# Review of substitutions in a minibinder against a Staphylococcaceae stress protein

The target was a stress protein from Staphylococcaceae.

Target sequence: MKIKLLSATILSTTLLLTACGGNEGKNDAQTEQKQKEVTIDTLIKSFDDKGLSVKDVKKMSHEDFGPAPMKSKEAKQFVVEKDMNARLFYYDNENDLKEMKKYYDQLGKESAMLFSHTYAKGKFLIQANGSIDEKVFKKYTDVMDKEIK

Starting binder: DEEIRKLKKYIRKKLEKFLKETKGNRKKVVEKLLESIKKDPEKAKLFKEHKNKFIDFIIDFFASRAN

Co-folded model of the target and the binder:
């Protein structure tokens, strides 16, 4: 009658990690969760779990950005407040991330109308409409700080 | 909304044109775009009513061309 019950949440919820191995090694589930892969989708779920708005999640494509290729490996957009979106990007190359963040920041310096909030942690960049309150934006970046190592 | 989509198409076309004319001067591109929108009262009204949506679109246009 092992805890196999599984259901237990373990299987269906956990776990990406069910891996392996010696079954007695499960003592560090919390540590394993810290080592789990962080993706755009897990971050969005973490935002949602904390009660933050992530309405209308949408994969970003050429039609949303224009004809030029995106340098990010993945990007998704979601609604934070009416008509005010955020975009979350993942980059294989941190230099490309730094260049994109710099570009967003420069747009806002060139024209106050084009200001947007930006934050980078690890290989993730979040950009959000500049009319979103800074305290609201910070709630998202706080989640990123907790989830991304 | 069909009207928003039509204005986005108009804005993209103007941004592309002005980006060539100003040789990449983004501040002048924005100024020229706003002048073009103001000349059409219906476009100006729609732009103002959904300003954040169109600003997002303009930022995305420039960001997609960043390399």
């Amino acid at each position: 009658m092992k805890i196999k019950l599984l259901s237990a949440t373990i299987l269906s919820t956990t776990l990406l990690l069910t891996a392996c191995g010696g079954n007695e090694g499960k003592n560090d589930a919390q540590t394993e969760q810290k080592q789990k892969e962080v993706t755009i989708d897990t971050l969005i779920k973490s935002f949602d779990d904390k009660g933050l708005s992530v309405k209308d999640v949408k994969k970003m494509s050429h039609e949303d950005f224009g004809p030029a290729p995106m340098k990010s490996k993945e990007a998704k957009q979601f609604v934070v407040e009416k008509d005010m979106n955020a975009r979350l990007f993942y980059y294989d190359n941190e230099n490309d991330l730094k260049e994109m963040k710099k570009y967003y920041d420069q747009l806002g310096k060139e024209s106050a109308m084009l200001f947007s909030h930006t934050y980078a942690k690890g290989k993730f960049l979040i950009q959000a409409n500049g009319s979103i309150d800074e305290k609201v934006f910070k709630k998202y970046t706080d989640v990123m700080d907790k989830e991304i190592k | 909304d069909e009207e928003i989509r039509k204005l986005k198409k108009y804005i993209r076309k103007k941004l592309e044109k002005f980006l060539k004319e100003t040789k990449g001067n983004r501040k002048k591109v924005v100024e020229k775009l706003l002048e073009s929108i103001k000349k059409d009262p219906e476009k100006a009204k729609l732009f103002k009513e959904h300003k954040n949506k169109f600003i997002d679109f303009i930022i995305d246009f420039f960001a997609s061309r960043a390399n």

All structures and binding outcomes here were computed, not measured.

## D56E/N67Q

Binder D56, in helix 3, hydrogen-bonded to target N85 and N129 and formed a salt bridge with R87. The binder's terminal N67 rested against target K71.

Introducing D56E/N67Q was predicted to raise binding, and both substitutions were kept. E56 retained the aspartate's interactions, lay against target N85 and R87, and added a hydrogen bond to the N85 backbone. Q67 met target P69 and M70 and made a backbone hydrogen bond with K71. Longer reach may have helped, but the two effects were not separated.

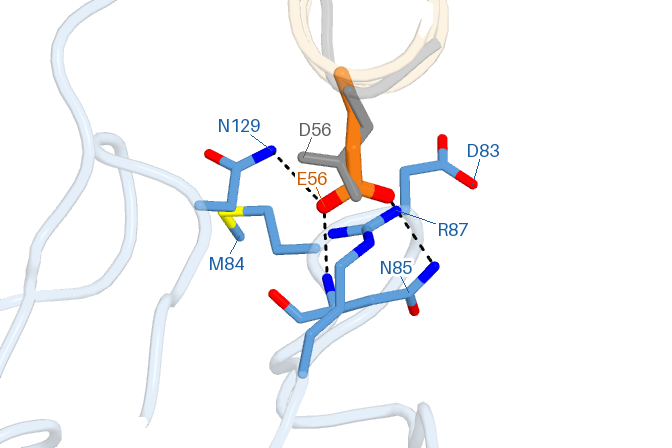
D56E near target N85, R87 and N129, with the old side chain gray, the new one orange and target residues blue, as in all the close-ups. These views use one predicted model apiece and draw its polar contacts as dashes; only those that persist from model to model count as bonds in the text.

## A63I

Binder A63, in helix 3, touched only target Y104.

Predicted binding after A63I was better than that of the best design so far, and it was carried forward. Isoleucine reached target M100, Y103 and L107 as well as Y104. The larger side chain probably filled space along this hydrophobic helical face that alanine had left empty.

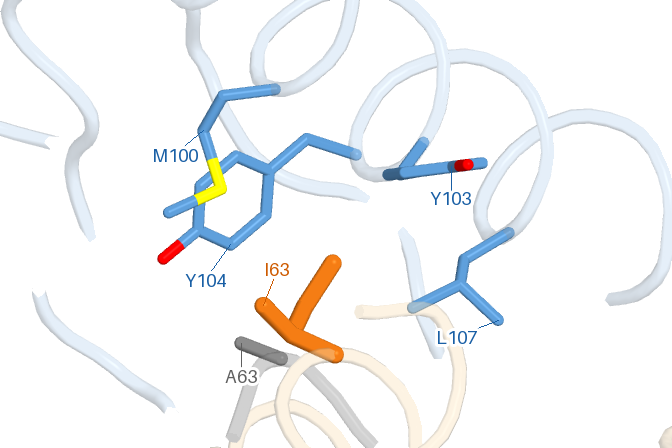
A63I beside target M100, Y103, Y104 and L107.

## K53L

Binder K53, in helix 3, lay against target D83 and formed a salt bridge with it.

K53L was predicted to leave binding about the same and was not adopted. Leucine kept the contact without the charge, suggesting that this salt bridge added little net benefit.

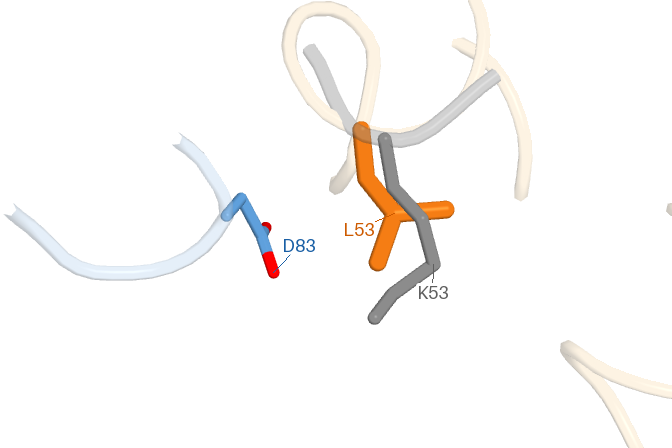
K53L beside target D83.

## K8L/R12Y/I59S/A66V

Binder K8 and R12, in helix 1, had no lasting target contacts. In helix 3, I59 sat against target Y104 and L114, and A66 against Y103.

These substitutions were predicted to lower binding and were dropped. S59 only grazed target Y104, L107 and L114, whereas V66 still met Y103. L8 stayed clear, and Y12 brushed target K2. A small polar residue facing a hydrophobic patch was the likeliest cause, though I59S was not tested alone.

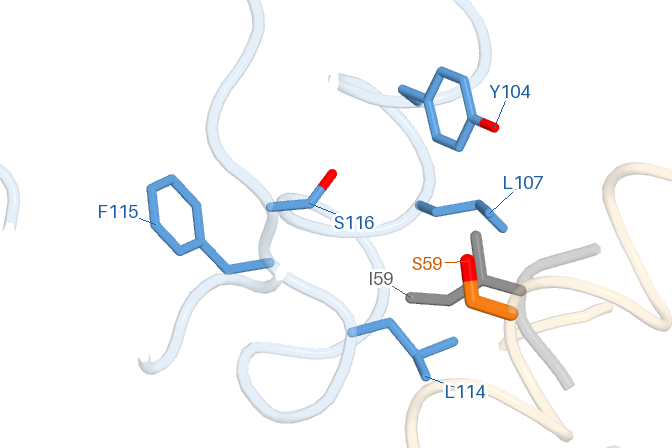
I59S near target Y104, L107 and L114.

## S64A

Binder S64, in helix 3, touched target F65.

Modelled binding after S64A was on par with the best design so far, so serine stayed for now. Alanine made the same contact, and the hydroxyl appeared dispensable.

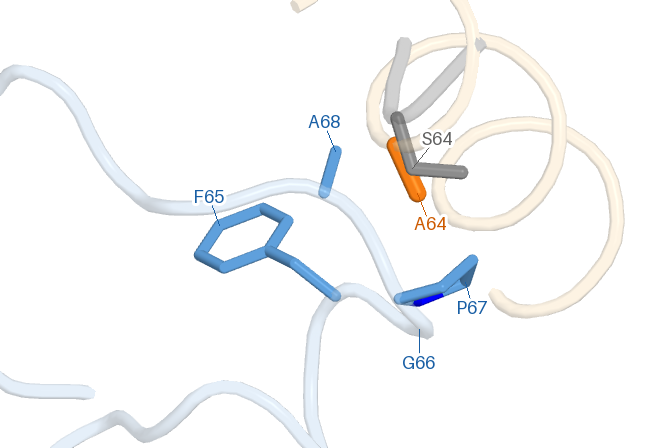
S64A near target F65, G66, P67 and A68.

## R26V/H50R/S64A/R65L

Binder R26, in helix 2, contacted target L107 and formed a salt bridge with E110. In helix 3, H50 hydrogen-bonded to target D83, S64 touched target F65, and R65 had no persistent partner.

The candidate was predicted to be a better binder, and all four substitutions were kept. V26 nestled against target L107 and E110, while R50 formed a salt bridge with D83 despite the nearby positive charge of target K82. A64 and L65 made no consistent contact. Since S64A alone had been neutral, the valine's packing or the new ion pair offered plausible, unseparated explanations.

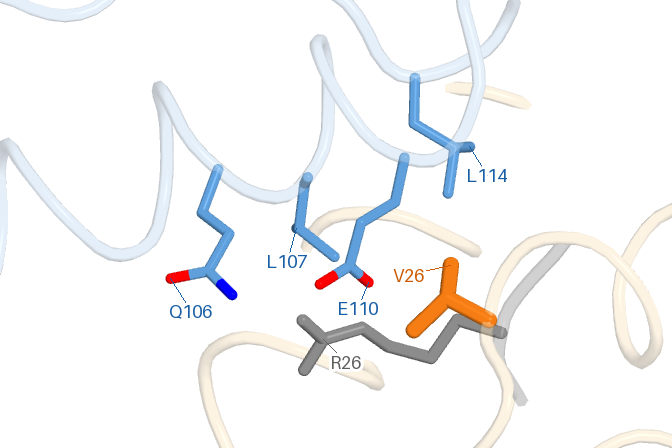
R26V near target Q106, L107, E110 and L114.

## E56D

Binder E56 lay against target N85 and R87, hydrogen-bonding to N85 and N129 and pairing with the charge of R87.

Restoring aspartate was predicted to leave binding intact, and E56 was retained. D56 lost the bonds to target N129 and the N85 backbone but kept an N85 hydrogen bond and the R87 salt bridge. Either acid apparently sufficed here, which cautioned against crediting the first candidate's gain to D56E alone.

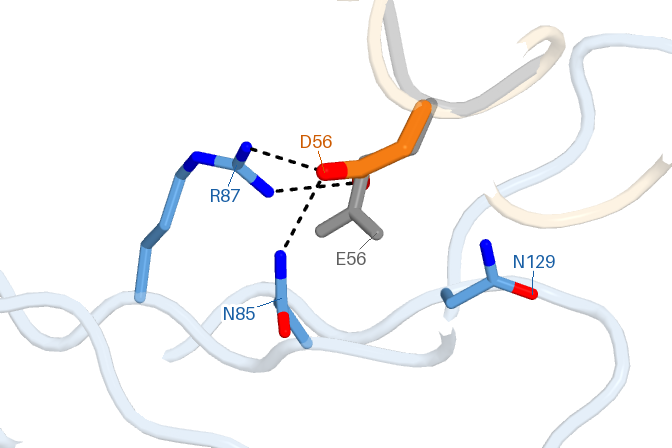
E56D near target N85, R87 and N129, with the old binder overlaid on the new pose.

## V30I/R50E/F61G/A64G

Binder V30, in helix 2, touched target M113 and L114, and R50 paired with target D83. F61 and A64, in helix 3, had no regular partners.

Predicted binding was worse than that of the best design so far, and the candidate was set aside. I30 kept the valine's contacts, but E50 put a negative charge beside target D83, and both glycines merely skimmed target F65. Binder L34 also lost contact with target M113. Charge repulsion, a helix loosened by glycine, or both could have been responsible.

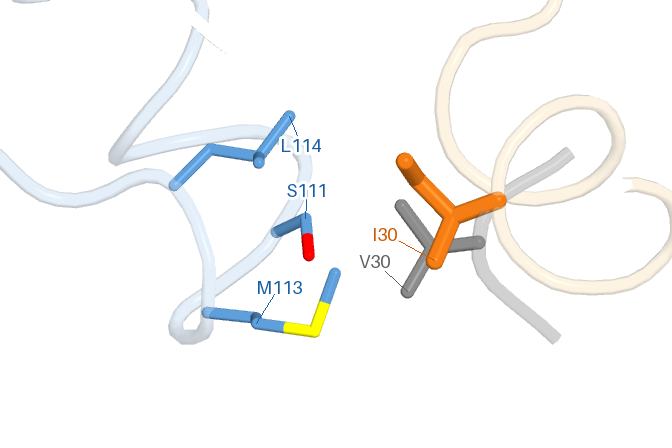
V30I near target S111, M113 and L114.

## R12I/I58V/F61N/A66I

In helix 3, binder I58 touched target L114 and A66 touched Y103. Binder R12 and F61 did not reliably reach the target.

This candidate was predicted to be a far poorer binder and was discarded. The complex could not be modelled with confidence, so no new contacts could explain the result. F61N and I58V might have weakened the binder's own hydrophobic packing, or I66 might have crowded target Y103, but these remained guesses.

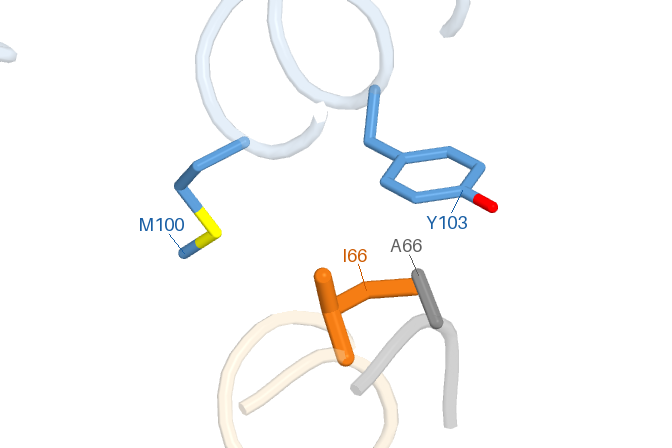
A66I near target M100 and Y103.

## K6E/T22S

Binder K6 and T22, both in helix 1, lay away from the interface.

Introducing K6E/T22S left predicted binding about level, and neither was kept. The new residues also stayed off the target, which probably explained why even a charge reversal mattered little.

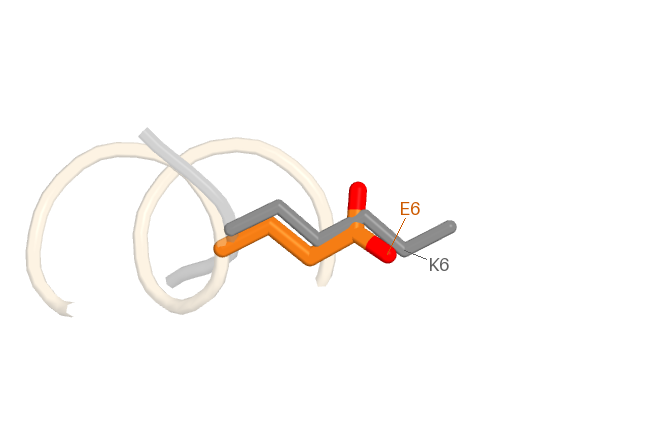
K6E, with no target residue close enough to be drawn.

## E16I/K27G

Binder E16, in helix 1, had no stable contact, and K27, in helix 2, only brushed target E110.

Computed binding matched that of the best design so far, which stayed in place. I16 remained clear of the target and G27 was as marginal as the lysine, suggesting that both positions were peripheral. New contacts from binder A64 and Q67 to target H62 brought no evident benefit.

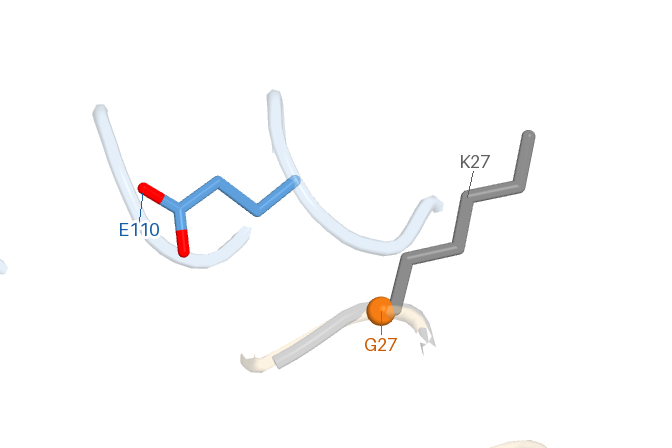
K27G near target E110.

## K27S/R50L/A64V/Q67G

Binder K27 grazed target E110, R50 paired with D83, and Q67 now rested on M100. Binder A64 had no consistent partner.

The candidate was predicted to be a poorer binder and was not kept. L50 hardly reached target D83, and G67 gave up M100 for faint contact with P69, M70 and K71. S27 remained marginal, while V64 gained target H62 and F65. Losing the salt bridge and the terminal side chain may have outweighed that gain.

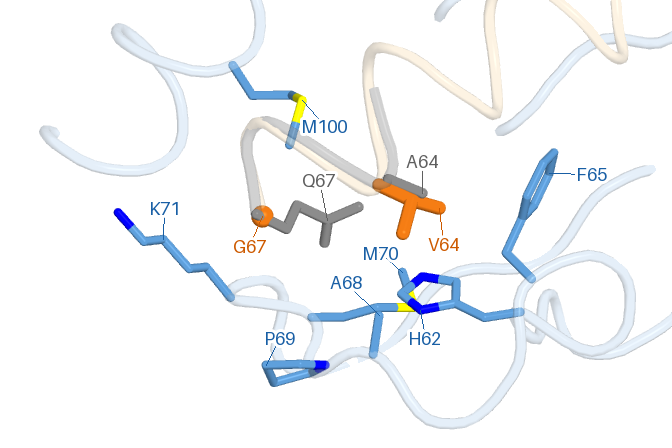
Q67G and A64V near target H62, F65, P69, M70, K71 and M100.

## E16I/L34M

Binder L34, in helix 2, lay against target M113, while E16 was off the interface.

Introducing E16I/L34M was predicted to preserve binding, and the best design so far stood. M34 kept the M113 contact and I16 again made none. One flexible hydrophobic side chain seemed to serve as well as another at position 34.

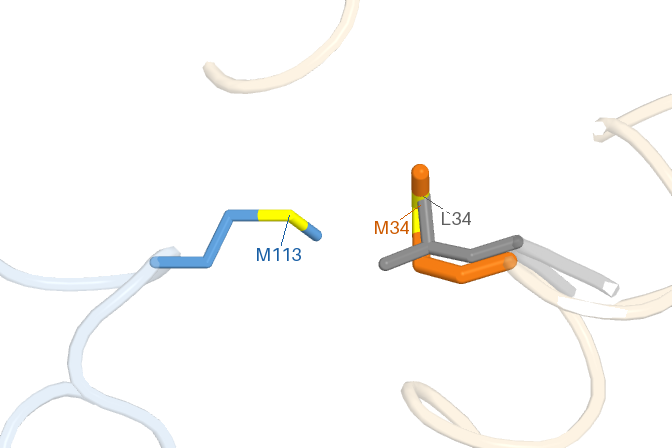
L34M beside target M113.

## E56Y/A66Q

Binder E56 bonded to target N85, R87 and N129, and A66 touched target Y103.

Predicted binding fell below that of the best design so far, and both substitutions were dropped. Y56 spread across target N85, R87, Q127 and N129 and hydrogen-bonded to Q127, but lost the salt bridge and the glutamate's hydrogen bonds. Q66 still met Y103. Together with the tolerated E56D, this suggested that charge mattered more than bulk at position 56, although A66Q could have contributed.

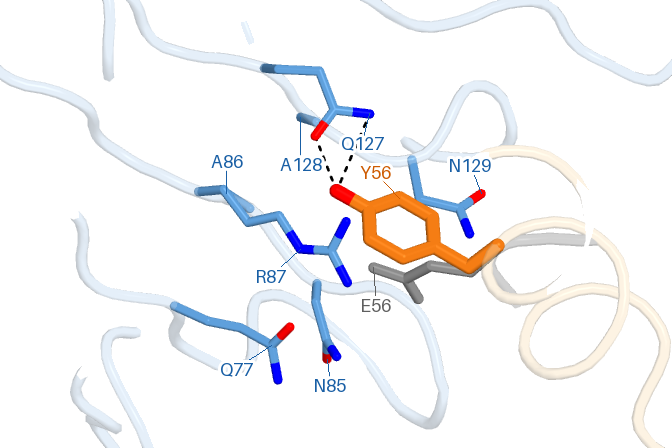
E56Y near target N85, R87, Q127 and N129.

## R12E/F57Y/I59L/I63V

Binder I59 contacted target Y104, L107 and L114, and I63 contacted M100, Y103, Y104 and L107. Binder R12 and F57 had no enduring contacts.

The candidate was predicted to be a much poorer binder and was discarded. L59 lost target Y104, and V63 lost L107, while E12 and Y57 stayed off the target. Side-chain shape probably mattered on this hydrophobic face, but these modest contact changes did not fully explain so large a drop.

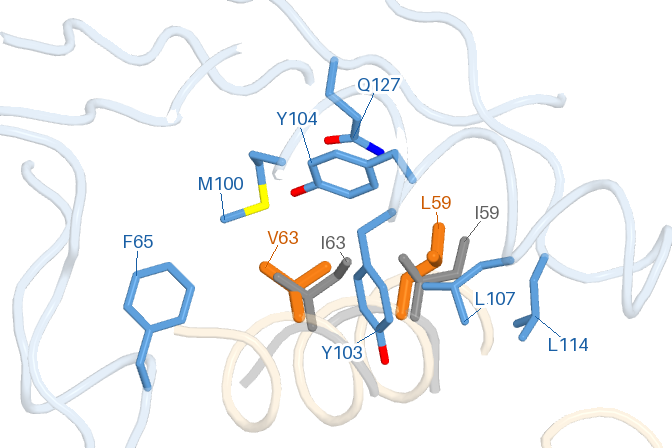
I63V and I59L near target M100, Y103, Y104, L107 and L114.

## F62I

Binder F62, in helix 3, lay against target L107 and L114.

F62I was predicted to leave binding essentially unchanged, and phenylalanine was retained. Isoleucine kept only the L107 contact. The ring seemed unnecessary, perhaps because binder V30, I58 and I59 already covered target L114.

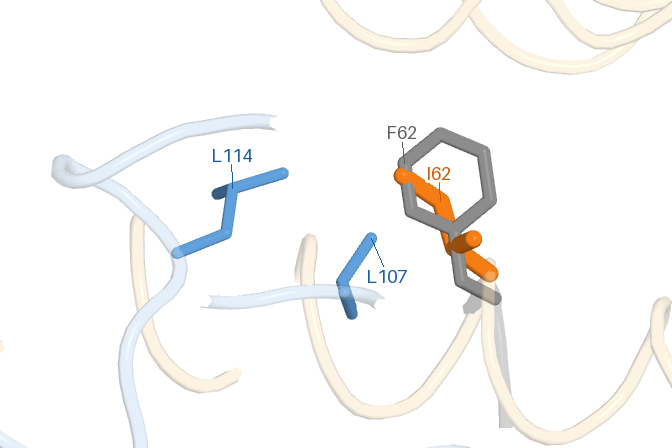
F62I beside target L107 and L114.

## The resulting design

The best design overall carried R26V/H50R/D56E/A63I/S64A/R65L/N67Q. It was predicted to bind far better than the starting binder, with a confidently modelled interface.

Final binder: DEEIRKLKKYIRKKLEKFLKETKGNVKKVVEKLLESIKKDPEKAKLFKERKNKFIEFIIDFFIALAQ

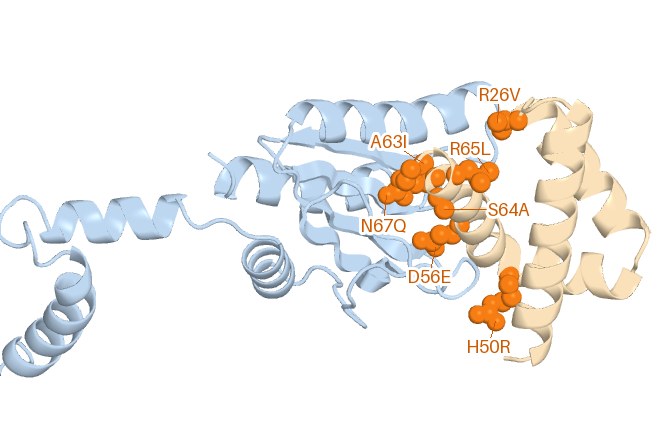
The whole final complex, with the target pale blue, the binder pale orange and side chains that differ from the start as orange spheres.

## What the predictions favored

The predictions favored close hydrophobic coverage of target M100, Y103, Y104, L107, M113 and L114. Isoleucine at binder position 63 gave the only gain isolated to one substitution, and both candidates that replaced I59 fared worse, albeit with other changes. Binder V26, V30, L34, I55, I58, F62 and A66 completed this surface, with room for methionine at 34 or isoleucine at 62.

On the polar side, they favored an acid at binder position 56, either glutamate or aspartate, facing target N85 and R87. Binder D60 also paired with R87, and N52 bonded to target N129 and S131, though neither was varied. Arginine at binder position 50 suited target D83, whereas the charge of K53 was dispensable.

The changes to avoid were inferred from combined substitutions: shrinking or reshaping binder I59 and I63, removing the acid at 56, putting an acid or leucine at 50, and introducing glycine into helix 3 or at 67. Every candidate that enlarged A66 or replaced F61 also had lower predicted binding, so both residues were safest left alone.